# Shaping a minibinder against the ribonuclease VapC

How does a small protein grip a surface that offers few large side chains to hold? At this site on the ribonuclease VapC from Pseudomonadota, glycines, alanines and prolines lay among leucines and charged residues. A binder had to fit the nonpolar surface while accommodating both positive and negative neighbors.

Target sequence: MLAIDTNVIVRYLTADHPVQAPQARALIDGHEVFVGTTVLLETEWVLRSAYGYSPVQVGEALRGFAGLPRVTLEDPALAATALDWMGQGMDFADALHLAKAEGCTAFVTFDRPLARAAKRLAQVTIRQP

Starting binder, 63 residues: SEEERAAIRAAYESEIAMLNQFQEGIRAMLDVLLEDDARAQEALQVLEERKEKARRKYEELMQ

In silico complex, binder last:
Amino acid sequence: MLAIDTNVIVRYLTADHPVQAPQARALIDGHEVFVGTTVLLETEWVLRSAYGYSPVQVGEALRGFAGLPRVTLEDPALAATALDWMGQGMDFADALHLAKAEGCTAFVTFDRPLARAAKRLAQVTIRQP
Amino acid sequence: SEEERAAIRAAYESEIAMLNQFQEGIRAMLDVLLEDDARAQEALQVLEERKEKARRKYEELMQ
Repeated sequence: MLAIDTNVIVRYLTADHPVQAPQARALIDGHEVFVGTTVLLETEWVLRSAYGYSPVQVGEALRGFAGLPRVTLEDPALAATALDWMGQGMDFADALHLAKAEGCTAFVTFDRPLARAAKRLAQVTIRQP
Repeated sequence: SEEERAAIRAAYESEIAMLNQFQEGIRAMLDVLLEDDARAQEALQVLEERKEKARRKYEELMQ
């Protein structure tokens, strides 16, 4: 199983490079590939910041990529939760942080908008300092 | 126990929600292309098989 980095995923999804996009497609189609959660997070940022994708477009792209038969995410349940919360307006990094806190006593934040969204969406107890 | 049954149900519902999300992502890719992509169709079928497997496991555990 091959671990892939952010740029491989970006070339696959955007098809923006005449040489590297076909190479990325051949790699992912021909092998079992692994995507770490940190790589997934960076991919969201690159698509949004460098390619101007909306949250809906990023969500569709990442959901589709995660659904490919030979793609293995480090934590697919975590990714699915975070993508769902991003679709409801939460920043993707915040969604991942909050979803990873599920087993903790509480999630603590100074960010009042995040705390309000988290109280609506997450099961973990939310505390402000 | 009721706690064990609730936990089993929650895990099942979470897995189905995840797989449904991934299927929606594949459908969005297929719709954009407007052409039949054999890999997209295979992905949808594999995800459907995983949902069916999860359903059968859930039913067995709840017996």

All structures and binding effects described here were computed, and none was measured. A script chose replacements in the binder, and each trial was compared with the working design, the best one up to that point.

## Trial 1: glutamine 21 to tyrosine, leucine 47 to serine

This pair ranked far worse. On the binder's first helix, Gln21 had hydrogen-bonded to target Arg63 and the backbone of target Ala80. On its second, Leu47 had rested against target Gly67. The variant could not be placed reliably, so neither its contacts nor either replacement's share of the loss could be established.

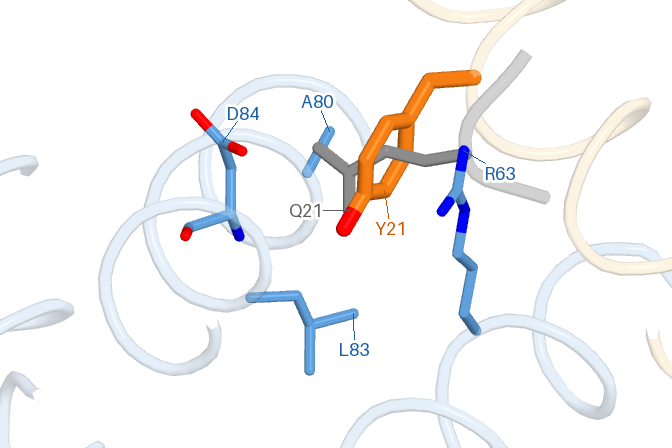
Glutamine 21 to tyrosine, with the old side chain gray, the new one orange, and target Arg63, Ala80, Leu83 and Asp84 blue. Each close-up shows one of several predicted models, with close polar atoms joined by dashes; the description keeps to bonds found in a majority of the models.

## Trial 2: glutamine 21 to arginine

With this single replacement, predicted affinity decreased sharply. No dependable binding arrangement emerged. A neutral hydrogen-bonding partner of target Arg63 had become a longer, positive side chain, so repulsion or crowding was a plausible cause.

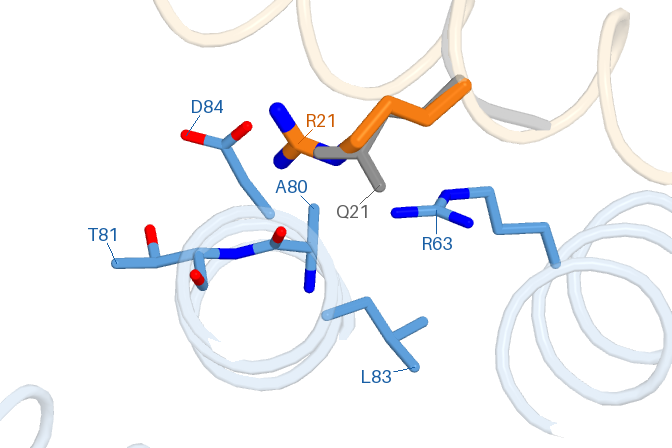
Glutamine 21 to arginine, laid onto the earlier pose beside target Arg63, Ala80 and Asp84.

## Trial 3: phenylalanine 22 to tyrosine, isoleucine 26 to aspartate

The variant was expected to be a much weaker binder. On the binder's first helix, Phe22 had covered target Ala66, Gly67, Pro76 and Ala80, while Ile26 had met target Gly64, Gly67 and Leu68. Burying a hydroxyl or a charge there was probably costly, although the new complex was too uncertain to show it.

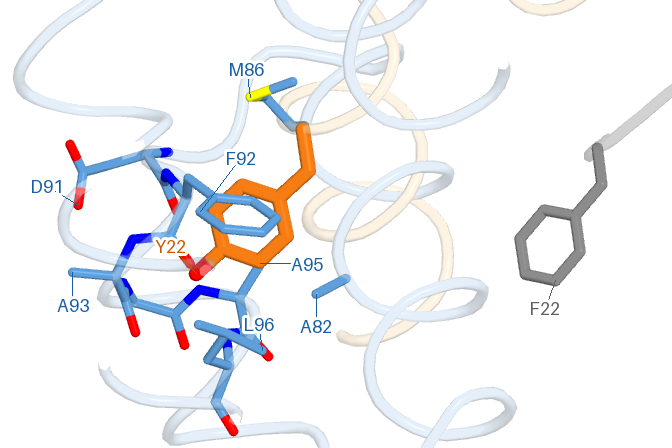
Phenylalanine 22 to tyrosine, laid onto the earlier pose, with target residues including Met86, Phe92 and Leu96.

## Trial 4: glutamine 21 to lysine, isoleucine 26 to leucine

This design was predicted to bind far worse, and its position on the target was unresolved. Lysine put a positive charge where glutamine had bonded to target Arg63. Leucine kept position 26 nonpolar but changed the branching that had fitted against target Gly64 and Gly67. Either could have mattered.

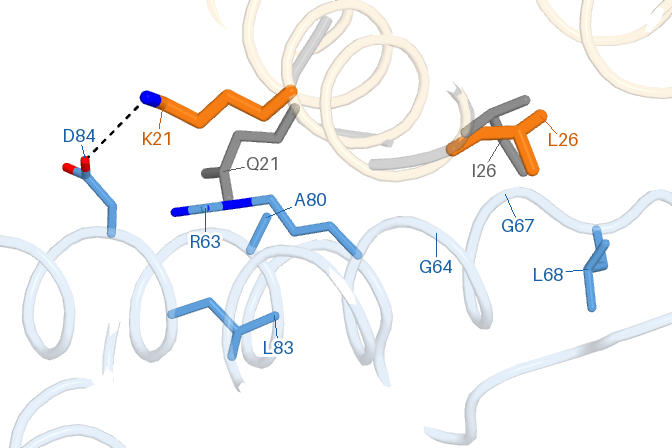
Glutamine 21 to lysine and isoleucine 26 to leucine, with target Arg63, Gly64, Gly67 and Leu68.

## Trial 5: glutamine 21 to lysine, phenylalanine 22 to leucine

The combination ranked far worse and gave no trustworthy contacts. Besides the possible repulsion from target Arg63, a smaller side chain replaced the ring that had spanned target Ala66, Gly67, Pro76 and Ala80, perhaps leaving that patch poorly covered.

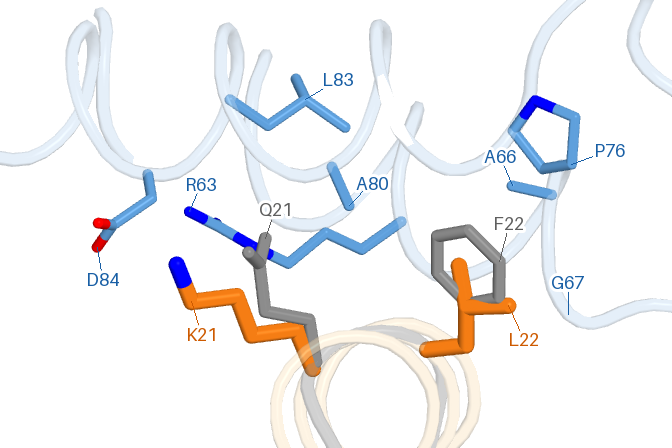
Glutamine 21 to lysine and phenylalanine 22 to leucine, laid onto the earlier pose near target Arg63, Ala66, Pro76 and Ala80.

## Trial 6: leucine 33 to methionine, arginine 39 to serine

Predicted affinity increased, and both replacements entered the working design. Binder Leu33, late in the first helix, had made no lasting contact, whereas methionine grazed target Tyr12 and Arg25. On the second helix, binder Arg39 had formed a salt bridge with target Asp29 while sitting near the positive target Arg25. Serine hydrogen-bonded to that aspartate without carrying a charge.

Salt bridges also appeared from binder Asp37 to target Arg25 and from binder Glu42 to target Arg70. Relief of repulsion may have helped, but the trial did not separate the two replacements.

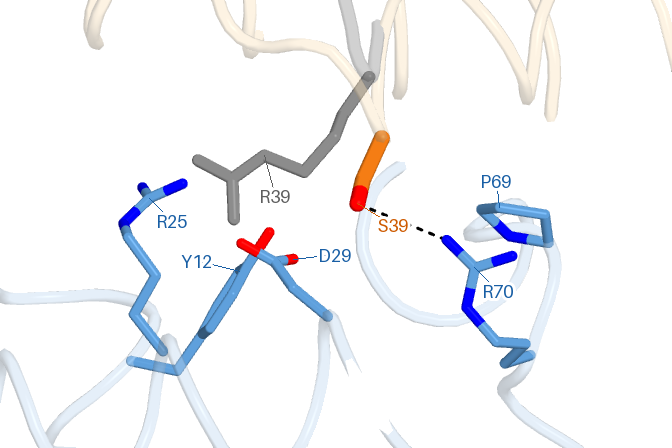
Arginine 39 to serine, with target Tyr12, Arg25, Asp29 and Arg70.

## Trial 7: glutamine 21 to leucine, glutamate 42 to arginine

This variant was expected to be a far weaker binder. Leucine could not supply glutamine's side-chain hydrogen bonds, and arginine reversed the charge that had paired binder position 42 with target Arg70. Without a reliable model of the complex, both remained possible explanations.

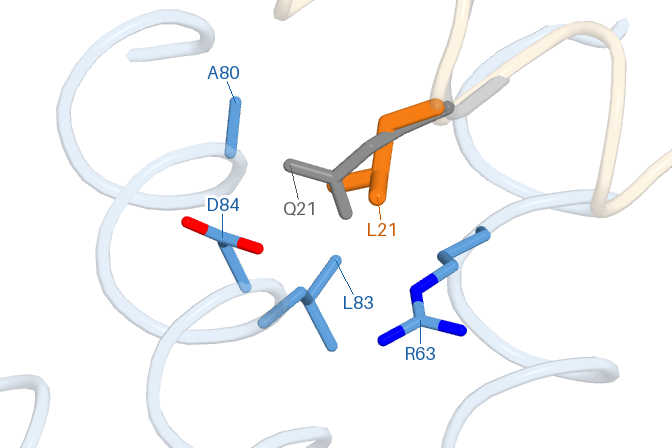
Glutamine 21 to leucine, beside target Arg63, Ala80, Leu83 and Asp84.

## Trial 8: leucine 34 to phenylalanine

The design was predicted to bind better, and the replacement was carried forward. In the loop between the binder's helices, leucine had lacked a steady partner, but the larger ring reached target Leu68.

The neighbors adjusted too. Binder Met29 moved from target Gly64 to Glu60 and Ala61, and binder Val32 met target Leu13. Binder Asp37 lost its salt bridge and Ser39 its hydrogen bond, suggesting that the improved nonpolar fit outweighed those polar links.

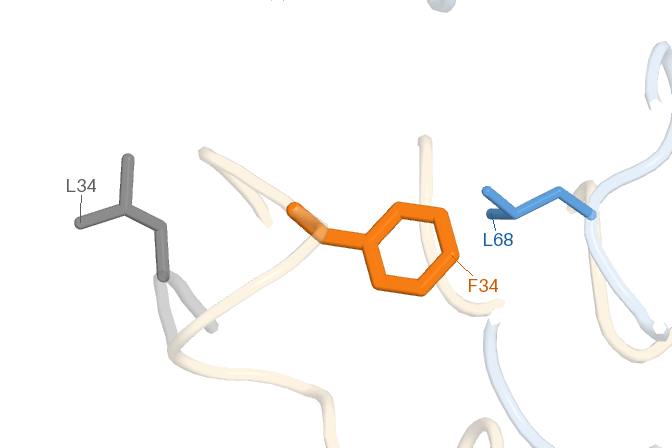
Leucine 34 to phenylalanine beside target Leu68, with the old binder laid onto the new pose.

## Trial 9: valine 46 to isoleucine, leucine 47 to asparagine

These second-helix replacements ranked worse. Isoleucine preserved valine's contact with target Pro69, but the polar asparagine gave up leucine's contact with target Gly67. Binder Ile26 also left target Gly64. A new hydrogen bond from binder Arg50 to the backbone of target Pro69 apparently did not make up for the lost packing.

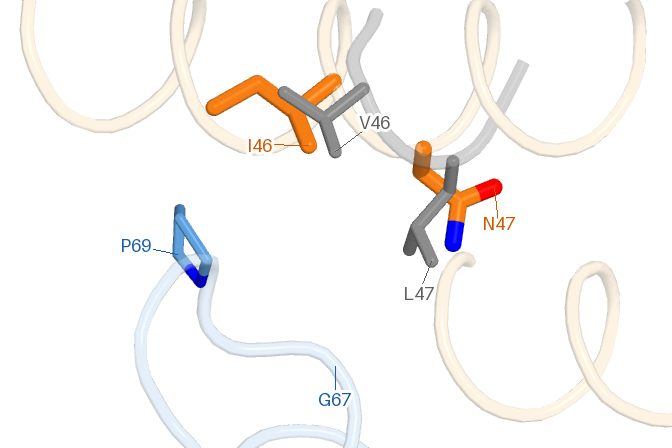
Valine 46 to isoleucine and leucine 47 to asparagine, with target Gly67 and Pro69.

## Trial 10: methionine 18 to glutamate

Predicted affinity decreased greatly. Binder Met18 had lain against target Pro76 and Ala80, neither of which offered a countercharge. The variant's placement was uncertain, but a carboxylate probably suited this nonpolar patch poorly, since it is costly to strip of water.

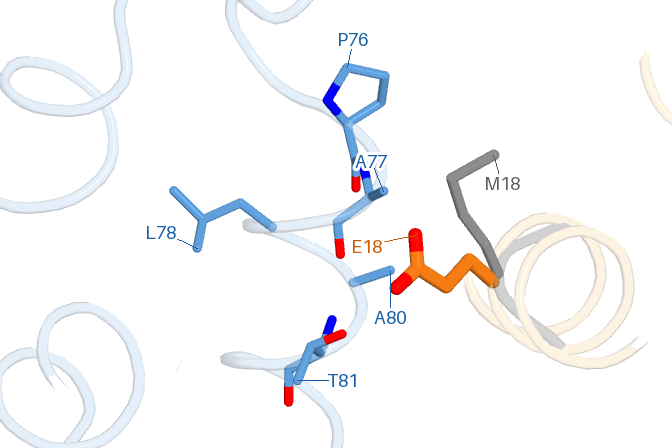
Methionine 18 to glutamate, laid onto the earlier pose near target Pro76, Ala77 and Ala80.

## Trial 11: alanine 28 to glutamine, valine 32 to threonine

The pair was predicted to bind worse. Glutamine touched target Glu60, as alanine had. Threonine, shaped like valine but more polar, lost both the contact with target Leu13 and the binder's backbone hydrogen bond to target Arg25. Binder Met29 slid back to target Gly64, and binder Met33 left target Tyr12. That rearrangement may have explained the decline, even though binder Asp37 regained its salt bridge.

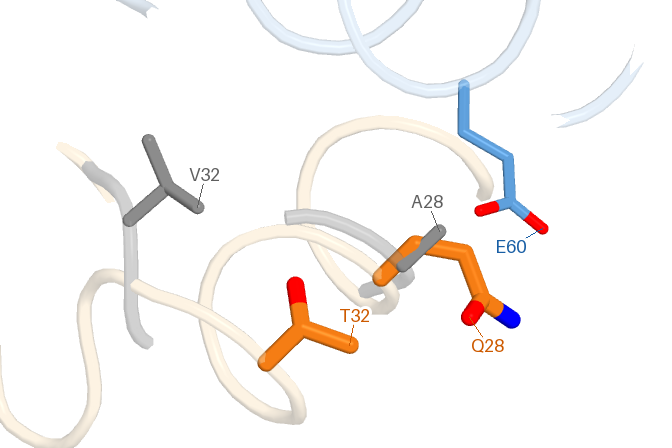
Alanine 28 to glutamine and valine 32 to threonine, with target Glu60 and the old binder laid onto the new pose.

## Trial 12: methionine 18 to arginine, methionine 33 to leucine

Predicted affinity was essentially unchanged, and neither replacement was kept. Arginine still lay against target Pro76 and Ala80, plausibly using its long hydrocarbon stem. Leucine retained contacts with target Tyr12, Gly64 and Leu68, though not Phe65, and its backbone bonded to target Tyr12 as well as Arg25. Elsewhere, binder Arg50 gained a hydrogen bond while binder Leu47 left target Gly67.

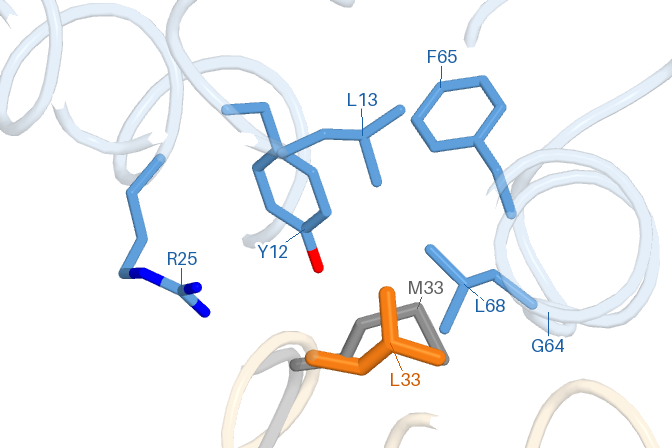
Methionine 33 to leucine, among target Tyr12, Arg25, Gly64, Phe65 and Leu68.

## Trial 13: valine 32 to isoleucine, phenylalanine 34 to tyrosine

This design was expected to be a weaker binder. Binder position 32 lost its hold on target Leu13 and Arg25, and position 34 its hold on target Leu68. Binder Met29 and Met33 shifted as in trial 11. The region seemed sensitive to small additions, here a methylene and a hydroxyl.

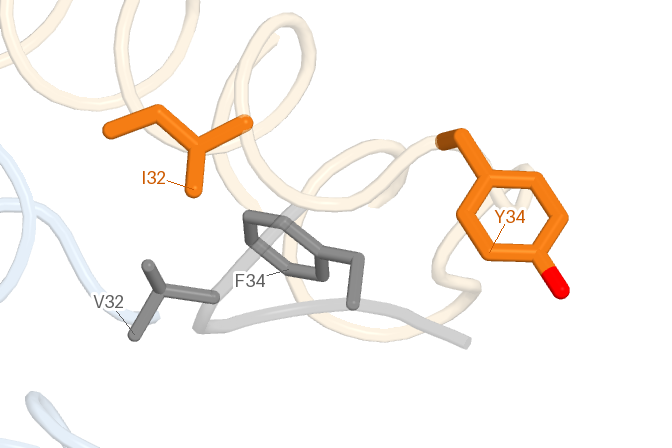
Valine 32 to isoleucine and phenylalanine 34 to tyrosine, with the old binder laid onto the new pose and no target residue near enough to draw.

## Trial 14: glutamine 21 to arginine

Tried on the updated working design, this replacement ranked far worse. This time the contacts could be read. Arginine formed a salt bridge with target Asp84, but it lost glutamine's hydrogen bonds and brought its charge close to target Arg63. The new ion pair apparently could not cover those costs.

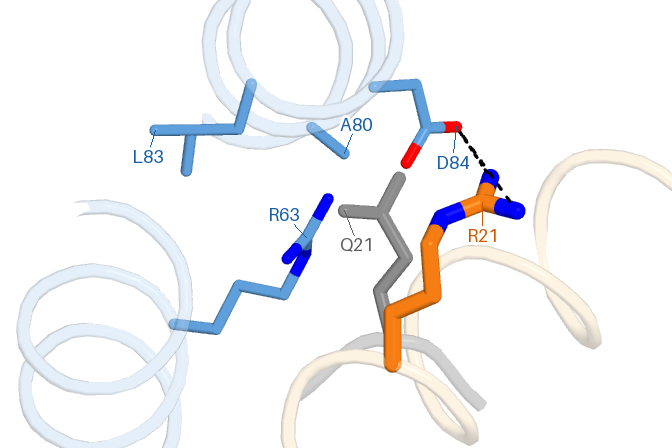
Glutamine 21 to arginine, with target Arg63, Ala80, Leu83 and Asp84.

## Trial 15: valine 32 to isoleucine

On its own, this replacement was predicted to bind worse. Valine's contacts with target Leu13 and Arg25 disappeared, binder Met29 returned to target Gly64, and binder Met33 left target Tyr12. Isoleucine alone thus reproduced much of the rearrangement in trial 13. Taken with the threonine variant, this suggested that both size and nonpolar character mattered here.

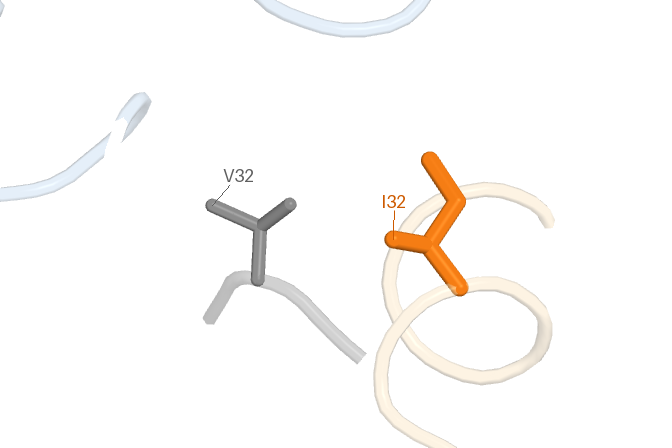
Valine 32 to isoleucine, with the old binder laid onto the new pose and no target residue within drawing range.

## Trial 16: phenylalanine 22 to lysine

Predicted affinity decreased steeply, and the variant had no well-defined place on the target. In the working design, the ring had covered target Ala66, Gly67 and Ala80. A flexible, charged chain was probably a poor substitute for that broad nonpolar face.

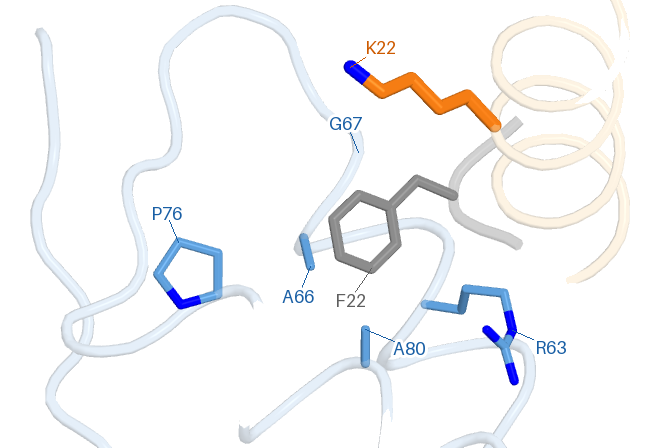
Phenylalanine 22 to lysine, near target Arg63, Ala66, Gly67 and Ala80.

## Trial 17: glutamine 21 to methionine, leucine 30 to lysine

This variant was expected to be a stronger binder and became the working design. Methionine gave up glutamine's hydrogen bonds but nestled against target Arg63, Ala80, Leu83 and Asp84. Binder position 30 made no persistent contact before or after. Binder Arg50 gained a hydrogen bond to the backbone of target Pro69, while binder Ile26 and Val32 left target Gly64 and Leu13, respectively.

A flexible, uncharged chain plausibly suited the space between the target's opposite charges, although an indirect contribution from lysine could not be excluded.

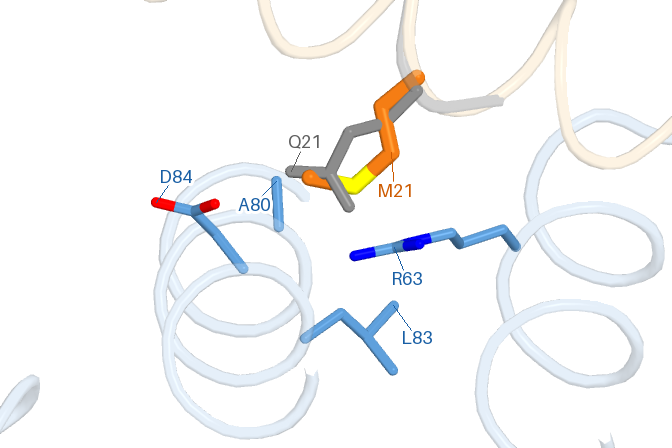
Glutamine 21 to methionine, among target Arg63, Ala80, Leu83 and Asp84.

## Trial 18: isoleucine 26 to leucine, phenylalanine 34 to methionine

The pair ranked far worse. Binder Ile26 had sat against target Gly67, and binder Phe34 against target Leu68. Both replacements remained nonpolar, which hinted that shape mattered, but the modelled complex was too uncertain for contacts to explain the loss.

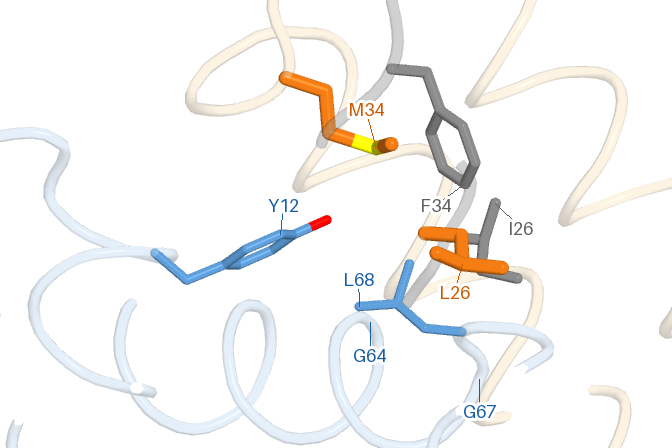
Isoleucine 26 to leucine and phenylalanine 34 to methionine, with target Tyr12, Gly64, Gly67 and Leu68.

## The design and its interface

The best design came from trial 17. It ranked far better than the start, and its interface was predicted with confidence. It carried glutamine 21 to methionine, leucine 30 to lysine, leucine 33 to methionine, leucine 34 to phenylalanine and arginine 39 to serine.

Final sequence: SEEERAAIRAAYESEIAMLNMFQEGIRAMKDVMFEDDASAQEALQVLEERKEKARRKYEELMQ

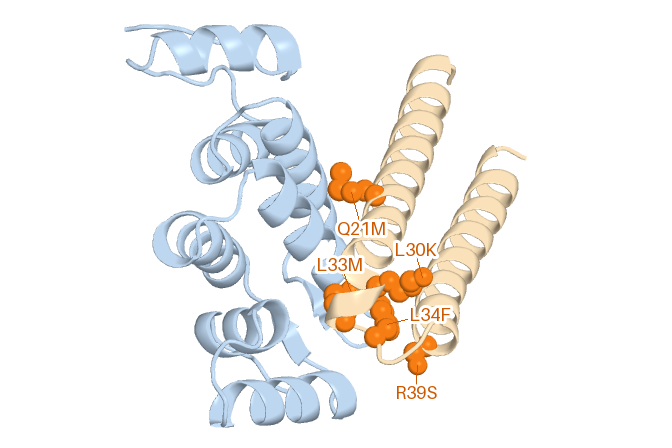
The whole final complex, with the target pale blue, the binder pale orange and side chains that differ from the start as orange spheres.

So what did this target want from a binder? The predictions favored a closely fitted, largely nonpolar face. On the binder's first helix, that meant a long side chain at position 18 over target Pro76 and Ala80, an uncharged methionine at 21 beside target Arg63, and phenylalanine at 22 over target Ala66 and Gly67. Isoleucine at 26 also appeared preferable, although it was never replaced alone.

Around the binder's loop, they favored valine at 32, methionine or possibly leucine at 33, and phenylalanine at 34 against target Leu68, with binder backbone hydrogen bonds to target Tyr12 and Arg25. On the second helix, nonpolar Val46 and Leu47 covered target Pro69 and Gly67, and binder Arg50 reached the target's backbone.

The predictions argued against positive charge at binder positions 21 and 22, glutamate at 18 and extra bulk at 32. Less directly, they disfavored polar replacements at 26, 32 and 47. Gaining a salt bridge was not enough when it came with a nearby like charge or a poorer nonpolar fit.